The target was vacuolar protein sorting-associated protein 28 homolog.

Target sequence: MLGASSTGSIGDVNPDLLQEVRLYENSVERERVDNMSELYAVLNALECLEKVFSRDCVAAKEYTAECSKLLVQYKVALRLVQCDIDEFVKKYRVECPAALERIREDRPITVKDDKGNTLKCIAEIVEMFITFLDQLKLNVRAVDELFPTLNELNVSISSMITLPDNFDAKLKVIQWHDKLKNMTASEEVTDEDARQMIFDLETAYNSFTRFLHNS

Starting minibinder: MTLEEIADKFLEELDKDDDSGYIFPAISQGFSEEELFYLLTEKILKKGNSKLFYKFFKIFFKRFIFKR

All structures were computed rather than measured, as was every verdict on whether a substitution strengthened, weakened or preserved binding.

In the binder, p.Phe53Leu was predicted to enhance affinity. Phe53, on helix 3, had rested against target Ala45 and Cys48. Leucine kept only the Ala45 contact, but the binder shifted and its Phe57 also reached Ala45. A smaller hydrophobic side chain may have let the helix settle better against these small target residues. This mutant became the working design.

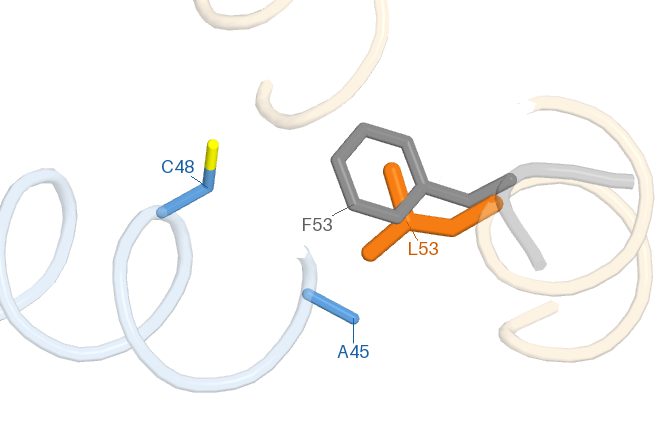
Binder p.Phe53Leu, with the old side chain in gray, the new one in orange, and target Ala45 and Cys48 in blue. In every panel, a dashed line is a polar contact in that particular model; the discussion ignores those that don't recur across predictions.

With p.Glu42Tyr applied, binding was expected to stay about the same. The helix 2 glutamate had grazed target Val52, Arg55 and Cys57. Tyrosine packed against Cys57, while binder Ser50 lost its hydrogen bond to target Lys69. The exchange apparently brought no net benefit, and Glu42 stayed.

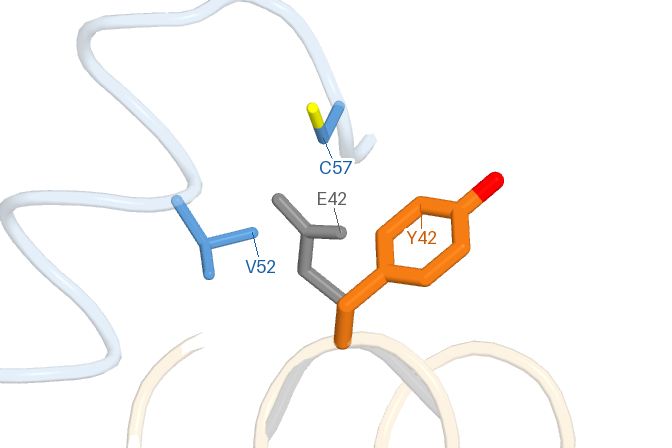
Binder p.Glu42Tyr near target Val52 and Cys57, with the old binder laid onto the new pose.

The p.Phe61Ile mutant was flagged for a large drop in predicted affinity. Phe61, on helix 3, had sat among target Met36, Ser37, Tyr40 and Tyr92, and with isoleucine there the binder could not be placed reliably. Isoleucine is hydrophobic too, but its short, branched shape probably could not replace a flat ring beside the tyrosines.

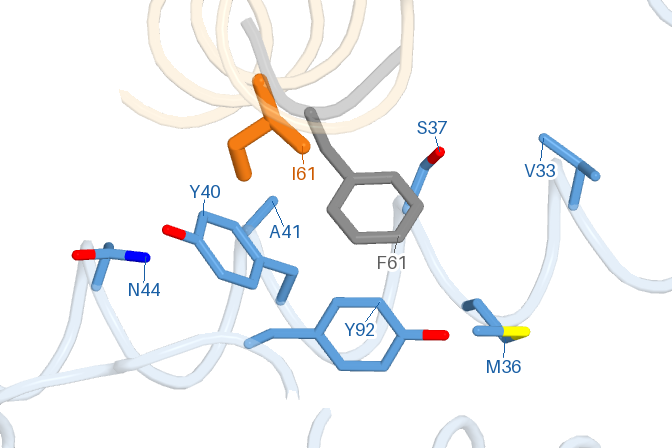
Binder p.Phe61Ile with target residues including Met36, Ser37, Tyr40 and Tyr92.

The computed effect of p.Phe61Leu on affinity was strongly detrimental. Again, no dependable bound arrangement emerged. Leucine suits a helix better than isoleucine does, so its failure suggested that the problem was losing the ring's size and shape against the target. The working design kept Phe61.

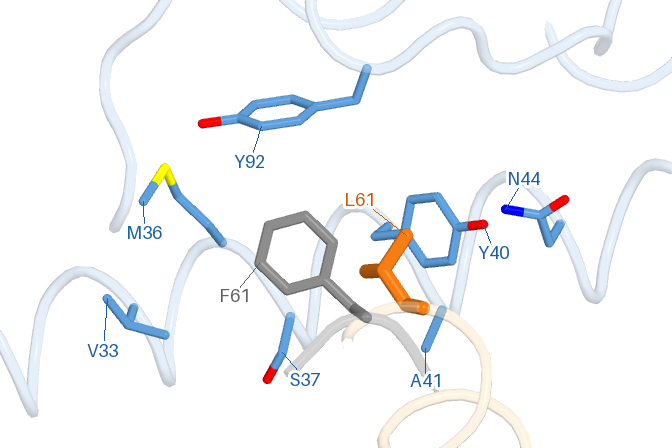
Binder p.Phe61Leu laid onto the earlier pose, near target Met36, Ser37, Tyr40 and Tyr92.

Computed against the working design, p.Phe37Leu/p.Ile65His came out negative for binding. Phe37 on helix 2 had only brushed target Asn44 and Cys48, whereas Ile65 on helix 3 had packed against target Tyr40 and Tyr92. The mutant's placement was too uncertain to read new contacts. A more polar histidine may have suited that aromatic patch poorly, but neither substitution was tested alone, and both were dropped.

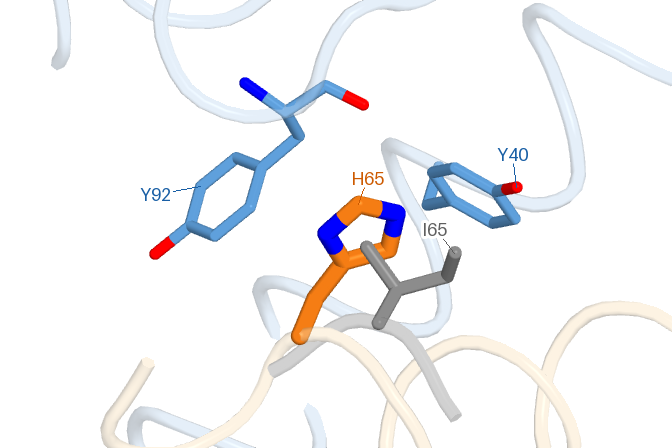
Binder p.Ile65His laid onto the earlier pose, beside target Tyr40 and Tyr92.

In the modelled complex, p.Thr41Glu was a strongly affinity-enhancing change. Thr41 on helix 2 had packed against target Cys48 and Val52, yet glutamate only skimmed Cys48. The gains appeared elsewhere as the binder moved: its Leu53 reached target Cys48, and its Tyr54 added packing against target Ala45 and a hydrogen bond to Gln73. Binder Tyr38 left target Lys51, and binder Ser50 gave up hydrogen bonds to target Glu66 and Lys69. The benefit plausibly came from reseating helix 3, since the glutamate formed no salt bridge with the target. Glu41 joined Leu53 in the working design.

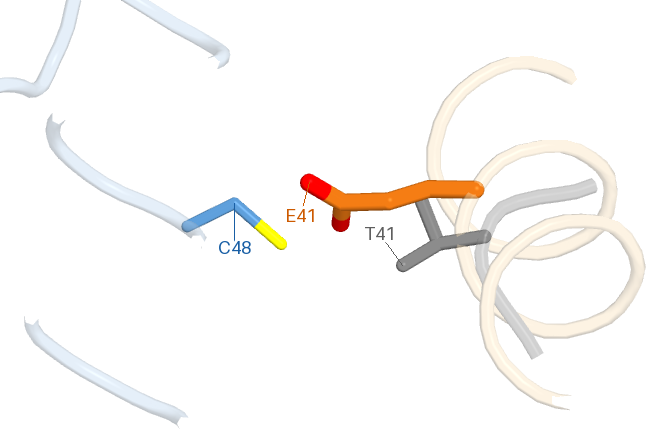
Binder p.Thr41Glu beside target Cys48, with the old binder laid onto the new pose.

When p.Phe60Ala/p.Lys67Arg was applied, binding was predicted to weaken. Binder Phe60 on helix 3 had lightly touched target Tyr40, as loop residue Lys67 had target Leu23, and neither replacement held a stable contact. In the shifted complex, binder Ser50 regained target Glu66 while binder Tyr54 lost target Ala45. The cost could not be assigned to either substitution, and neither was kept.

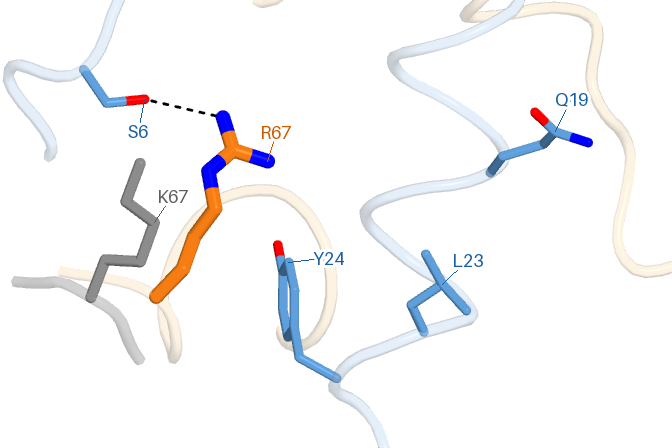
Binder p.Lys67Arg with target Ser6, Gln19, Leu23 and Tyr24.

For p.Tyr54Thr, the affinity prediction pointed down. Tyr54 on helix 3 had hydrogen-bonded to target Glu38 and Gln73 while packing against Glu38, Ala41, Val42, Ala45 and Leu70. Threonine retained only Ala41, presumably because it has a hydroxyl but lacks the ring's reach and surface. The binder moved, bringing its Leu45 to target Val52 and its Ser50 to target Glu66, but this did not compensate.

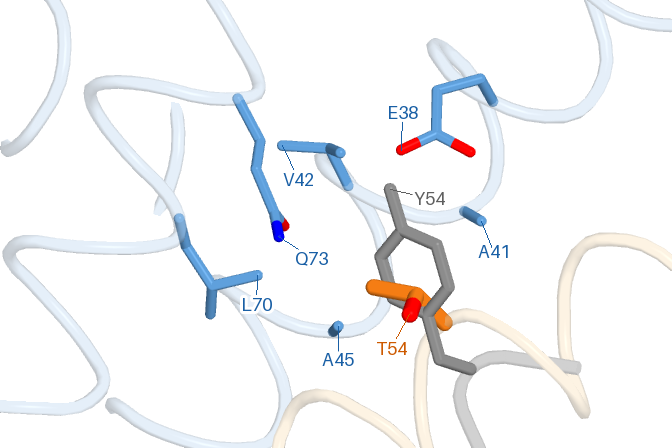
Binder p.Tyr54Thr among target Glu38, Ala41, Val42, Ala45, Leu70 and Gln73.

The expected effect of p.Tyr54Arg on affinity was detrimental. Arginine had the reach, forming a salt bridge with target Glu38, a hydrogen bond to Gln73 and packing against Ala41, Leu70 and Gln73. However, it missed target Val42 and Ala45, and the accompanying shift took binder Phe57 off target Ala45 and binder Lys58 off target Ala41, although binder Leu53 picked up Ala45. A flexible, charged chain seemed a poor substitute for a rigid ring here, so Tyr54 stayed.

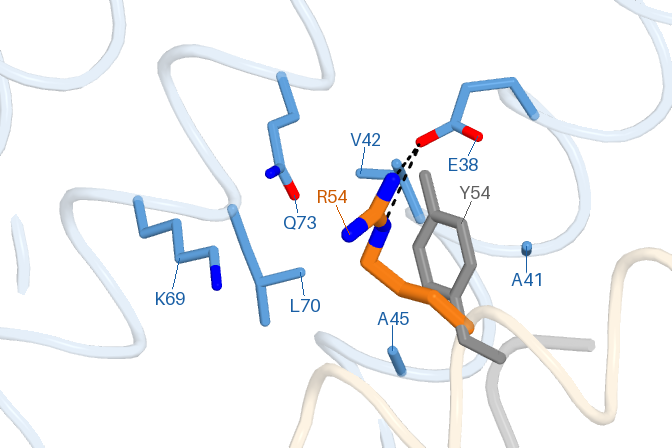
Binder p.Tyr54Arg with target residues including Glu38, Ala41, Leu70 and Gln73.

Compared with the working design, p.Ser20Asp/p.Lys67His was computed to be positive for binding. Both positions lay in binder loops. Ser20 had made no lasting contact, whereas aspartate, a good hydrogen-bond acceptor, bonded to target Tyr24. His67 stayed loosely against target Leu23 and also grazed Glu29. As the binder shifted, its Met1 met target Leu17, and its Tyr22 gained a backbone hydrogen bond with target Val21 and packing against Leu23. Closer engagement of the target's strand and adjoining loop probably helped, though neither substitution could be credited alone. Both were carried forward.

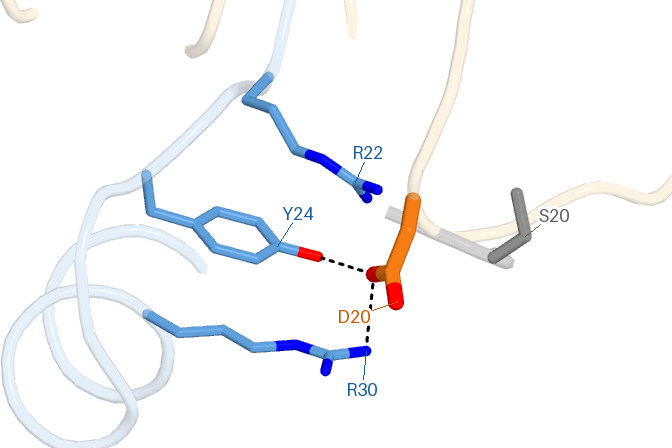
Binder p.Ser20Asp near target Arg22, Tyr24 and Arg30, with the old binder laid onto the new pose.

For the bound minibinder, p.Tyr22Ser was modelled as an affinity-reducing change. Serine at this strand 1 position lost both the packing against target Leu23 and the backbone bond with Val21. Along the same strand, binder Ile23 left target Leu18, and binder Phe24 lost its backbone bond with target Gln19. Serine can make the same backbone bonds as tyrosine, so the larger side chain likely helped hold the strands together. Tyr22 was retained.

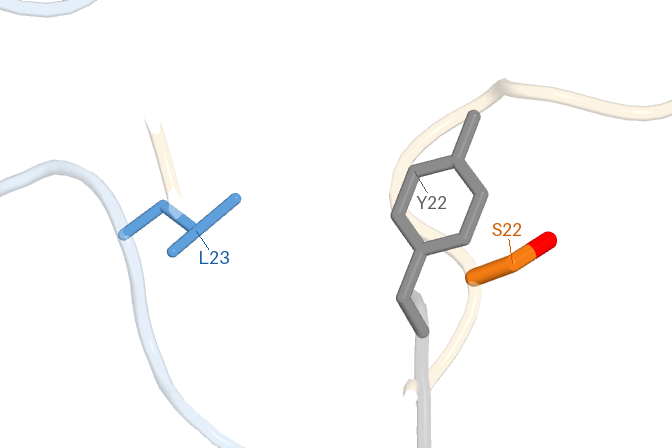
Binder p.Tyr22Ser beside target Leu23.

With p.Pro25Leu/p.Phe61Thr in place, binding was expected to weaken sharply. Pro25 on strand 1 had made only glancing contact with target Leu17 and Leu18, while binder Phe61 had occupied the target patch of Met36, Ser37, Tyr40 and Tyr92. No trustworthy complex was obtained, and the pair was discarded. The earlier single mutants made loss of Phe61 the likelier cause, without clearing Leu25.

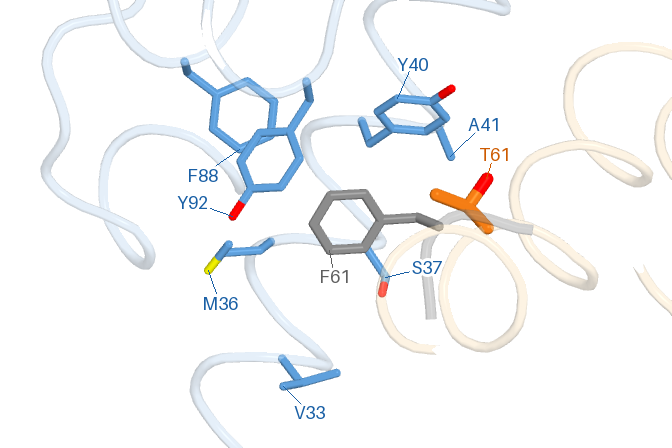
Binder p.Phe61Thr with target residues including Met36, Tyr40, Phe88 and Tyr92.

The p.Phe24Val mutant registered a fall in predicted affinity. Phe24 on strand 1 had shared a backbone hydrogen bond with target Gln19. Valine made no persistent contact, and binder Tyr22 also came away from target Leu23. Valine normally favors strands, so the contacts left it unclear why the ring mattered to a backbone interaction. The working design kept Phe24.

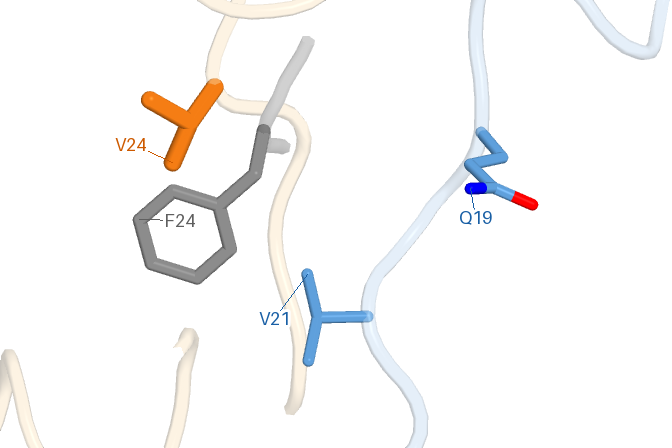
Binder p.Phe24Val near target Gln19 and Val21.

The modelled effect of p.Pro25Gln/p.Phe57Met on affinity was unfavorable. Gln25 lost proline's faint contacts with target Leu17 and Leu18. On helix 3, Met57 kept target Tyr40, Ala41 and Asn44 but no longer covered Ala45 and Cys48 as phenylalanine had. The binder shifted, gaining contacts with target Leu49 and Asn44 while its Met1 and Tyr22 let go of the target's strand region. Either the narrower methionine or the altered strand could have been responsible, and neither was adopted.

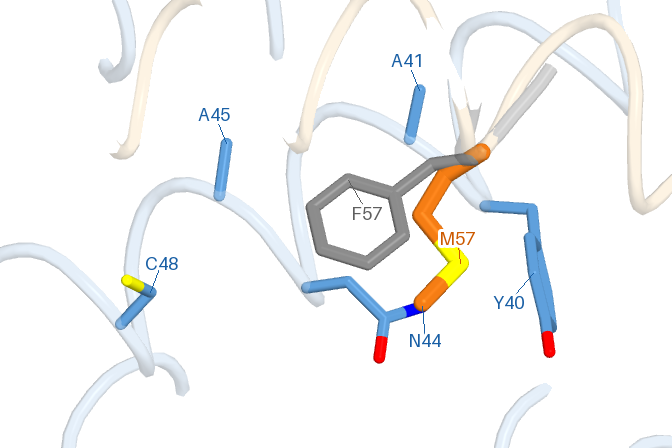
Binder p.Phe57Met against target Tyr40, Ala41, Asn44, Ala45 and Cys48.

Computed against the working design, p.Glu41Thr/p.Tyr54Thr was strongly negative for binding. The restored Thr41 packed against target Cys48, as Glu41 by then did. Thr54, however, lost the hydrogen bonds to target Glu38 and Gln73 and made only marginal contacts. Binder Met1 and Tyr22 also lost their partners, while binder Ser50 bonded to target Glu66. The result fitted the earlier single substitutions, which had favored both Glu41 and Tyr54, and those residues stayed.

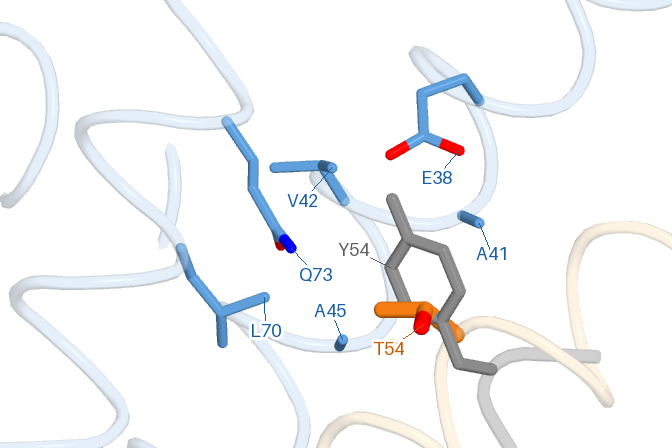
Binder p.Tyr54Thr with target Glu38, Ala41, Val42, Ala45, Leu70 and Gln73.

In the complex, p.Tyr38Leu was predicted to reduce affinity greatly. Tyr38 on helix 2 had scarcely reached target Glu95, and leucine had no regular partner, so the local contacts did not explain such a large effect. The binder did move: its Met1 left target Leu17, and its Tyr54 lost target Ala45 and the Gln73 hydrogen bond while gaining packing against Glu38. Tyr38 may have supported the binder's fold or orientation, and it was kept.

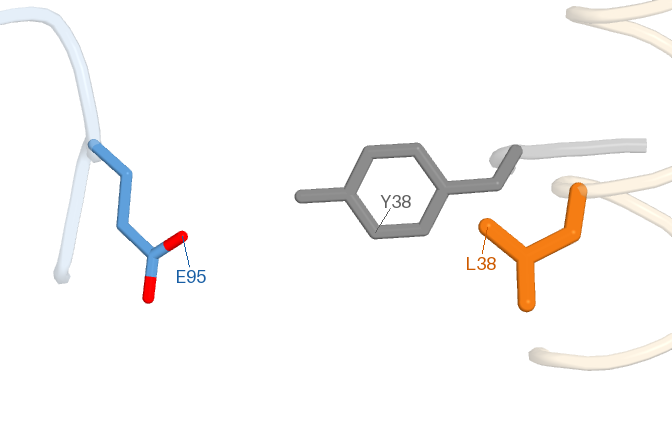
Binder p.Tyr38Leu near target Glu95.

When p.Ile23Tyr was introduced, predicted binding persisted essentially unchanged. Ile23 on strand 1 had lain against target Leu18 and Glu20. Tyrosine kept only Glu20, while binder Tyr54 gained packing against target Glu38. The position seemed to tolerate a ring without profiting from it, so the working design was left alone.

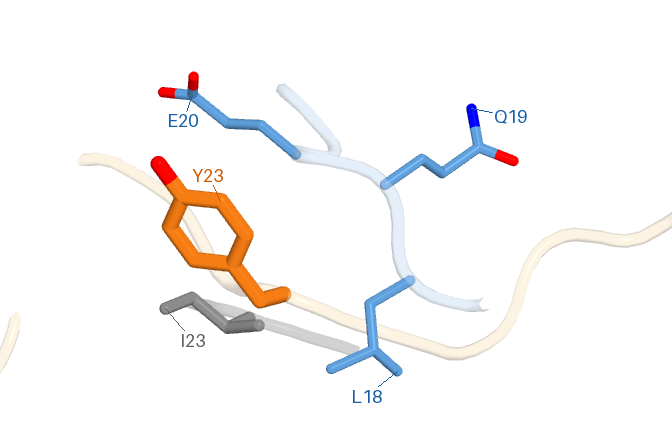
Binder p.Ile23Tyr alongside target Leu18, Gln19 and Glu20.

The p.Tyr38Leu/p.Lys51Glu mutant was flagged for a steep decline in computed affinity. Binder Lys51 on helix 3 had lacked a steady partner, and reversing its charge produced a salt bridge with target Lys69. Leu38 again lost the slight contact with target Glu95. In the shifted complex, binder Ser50 engaged target Glu66, but binder Met1 and Tyr22 lost their hold on target Leu17, Val21 and Leu23. Since p.Tyr38Leu alone had been very damaging, the simplest reading was that the salt bridge failed to rescue it. Neither substitution was retained.

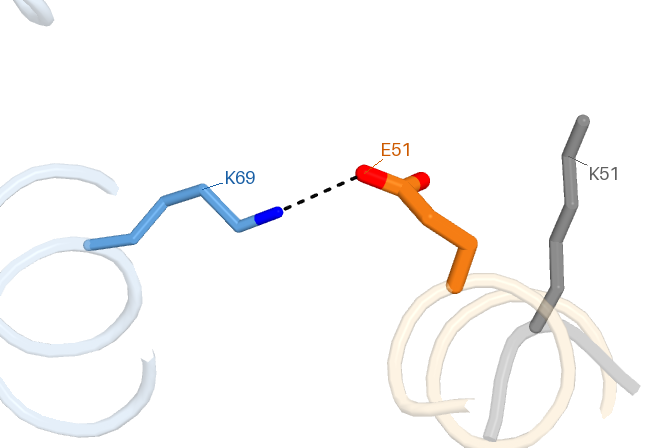
Binder p.Lys51Glu beside target Lys69.

The best design overall carried p.Ser20Asp/p.Thr41Glu/p.Phe53Leu/p.Lys67His. It was predicted to bind far better than the starting minibinder, with a confidently modelled interface.

Final sequence: MTLEEIADKFLEELDKDDDDGYIFPAISQGFSEEELFYLLEEKILKKGNSKLLYKFFKIFFKRFIFHR

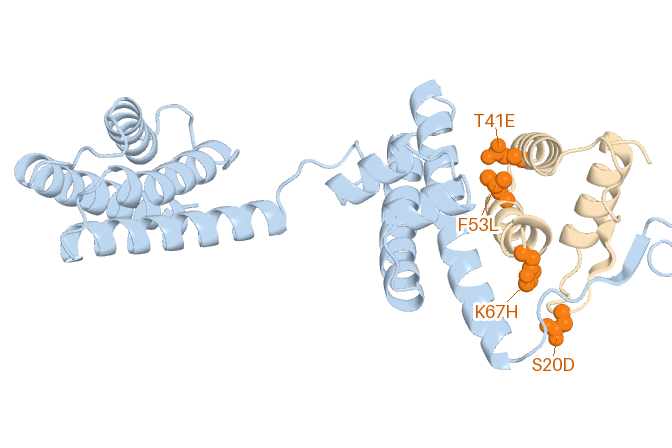
The final complex, with the target in pale blue, the binder in pale orange and the side chains that differ from the start as orange spheres.

For this target, the predictions favored an aromatic face on binder helix 3. Phe61 belonged against target Met36, Ser37, Tyr40 and Tyr92, and Phe57 spanned the target helix from Tyr40 to Cys48, although it was never replaced alone. Binder position 54 preferred tyrosine, with a ring for target Ala41, Val42 and Ala45 and a hydroxyl for Glu38 and Gln73, while position 53 did better with leucine than phenylalanine. Around that core, binder Ile65 and Phe66 added hydrophobic packing, and binder Lys58 and Lys62 formed salt bridges with target Glu38 and Asp34, respectively, though none was tested individually.

The predictions also favored pairing binder strand 1 with the target strand around Gln19 and Val21, with aromatic residues at binder positions 22 and 24, and with Asp20 and His67 together in the binder's loops. On helix 2 they preferred Tyr38 and Glu41, despite their modest direct contacts. They argued against replacing the rings at binder positions 22, 24, 38, 54 and 61 with the non-aromatic residues tried, and against gaining polar contacts to target Glu66 or Lys69 at the expense of the aromatic packing or the paired strands.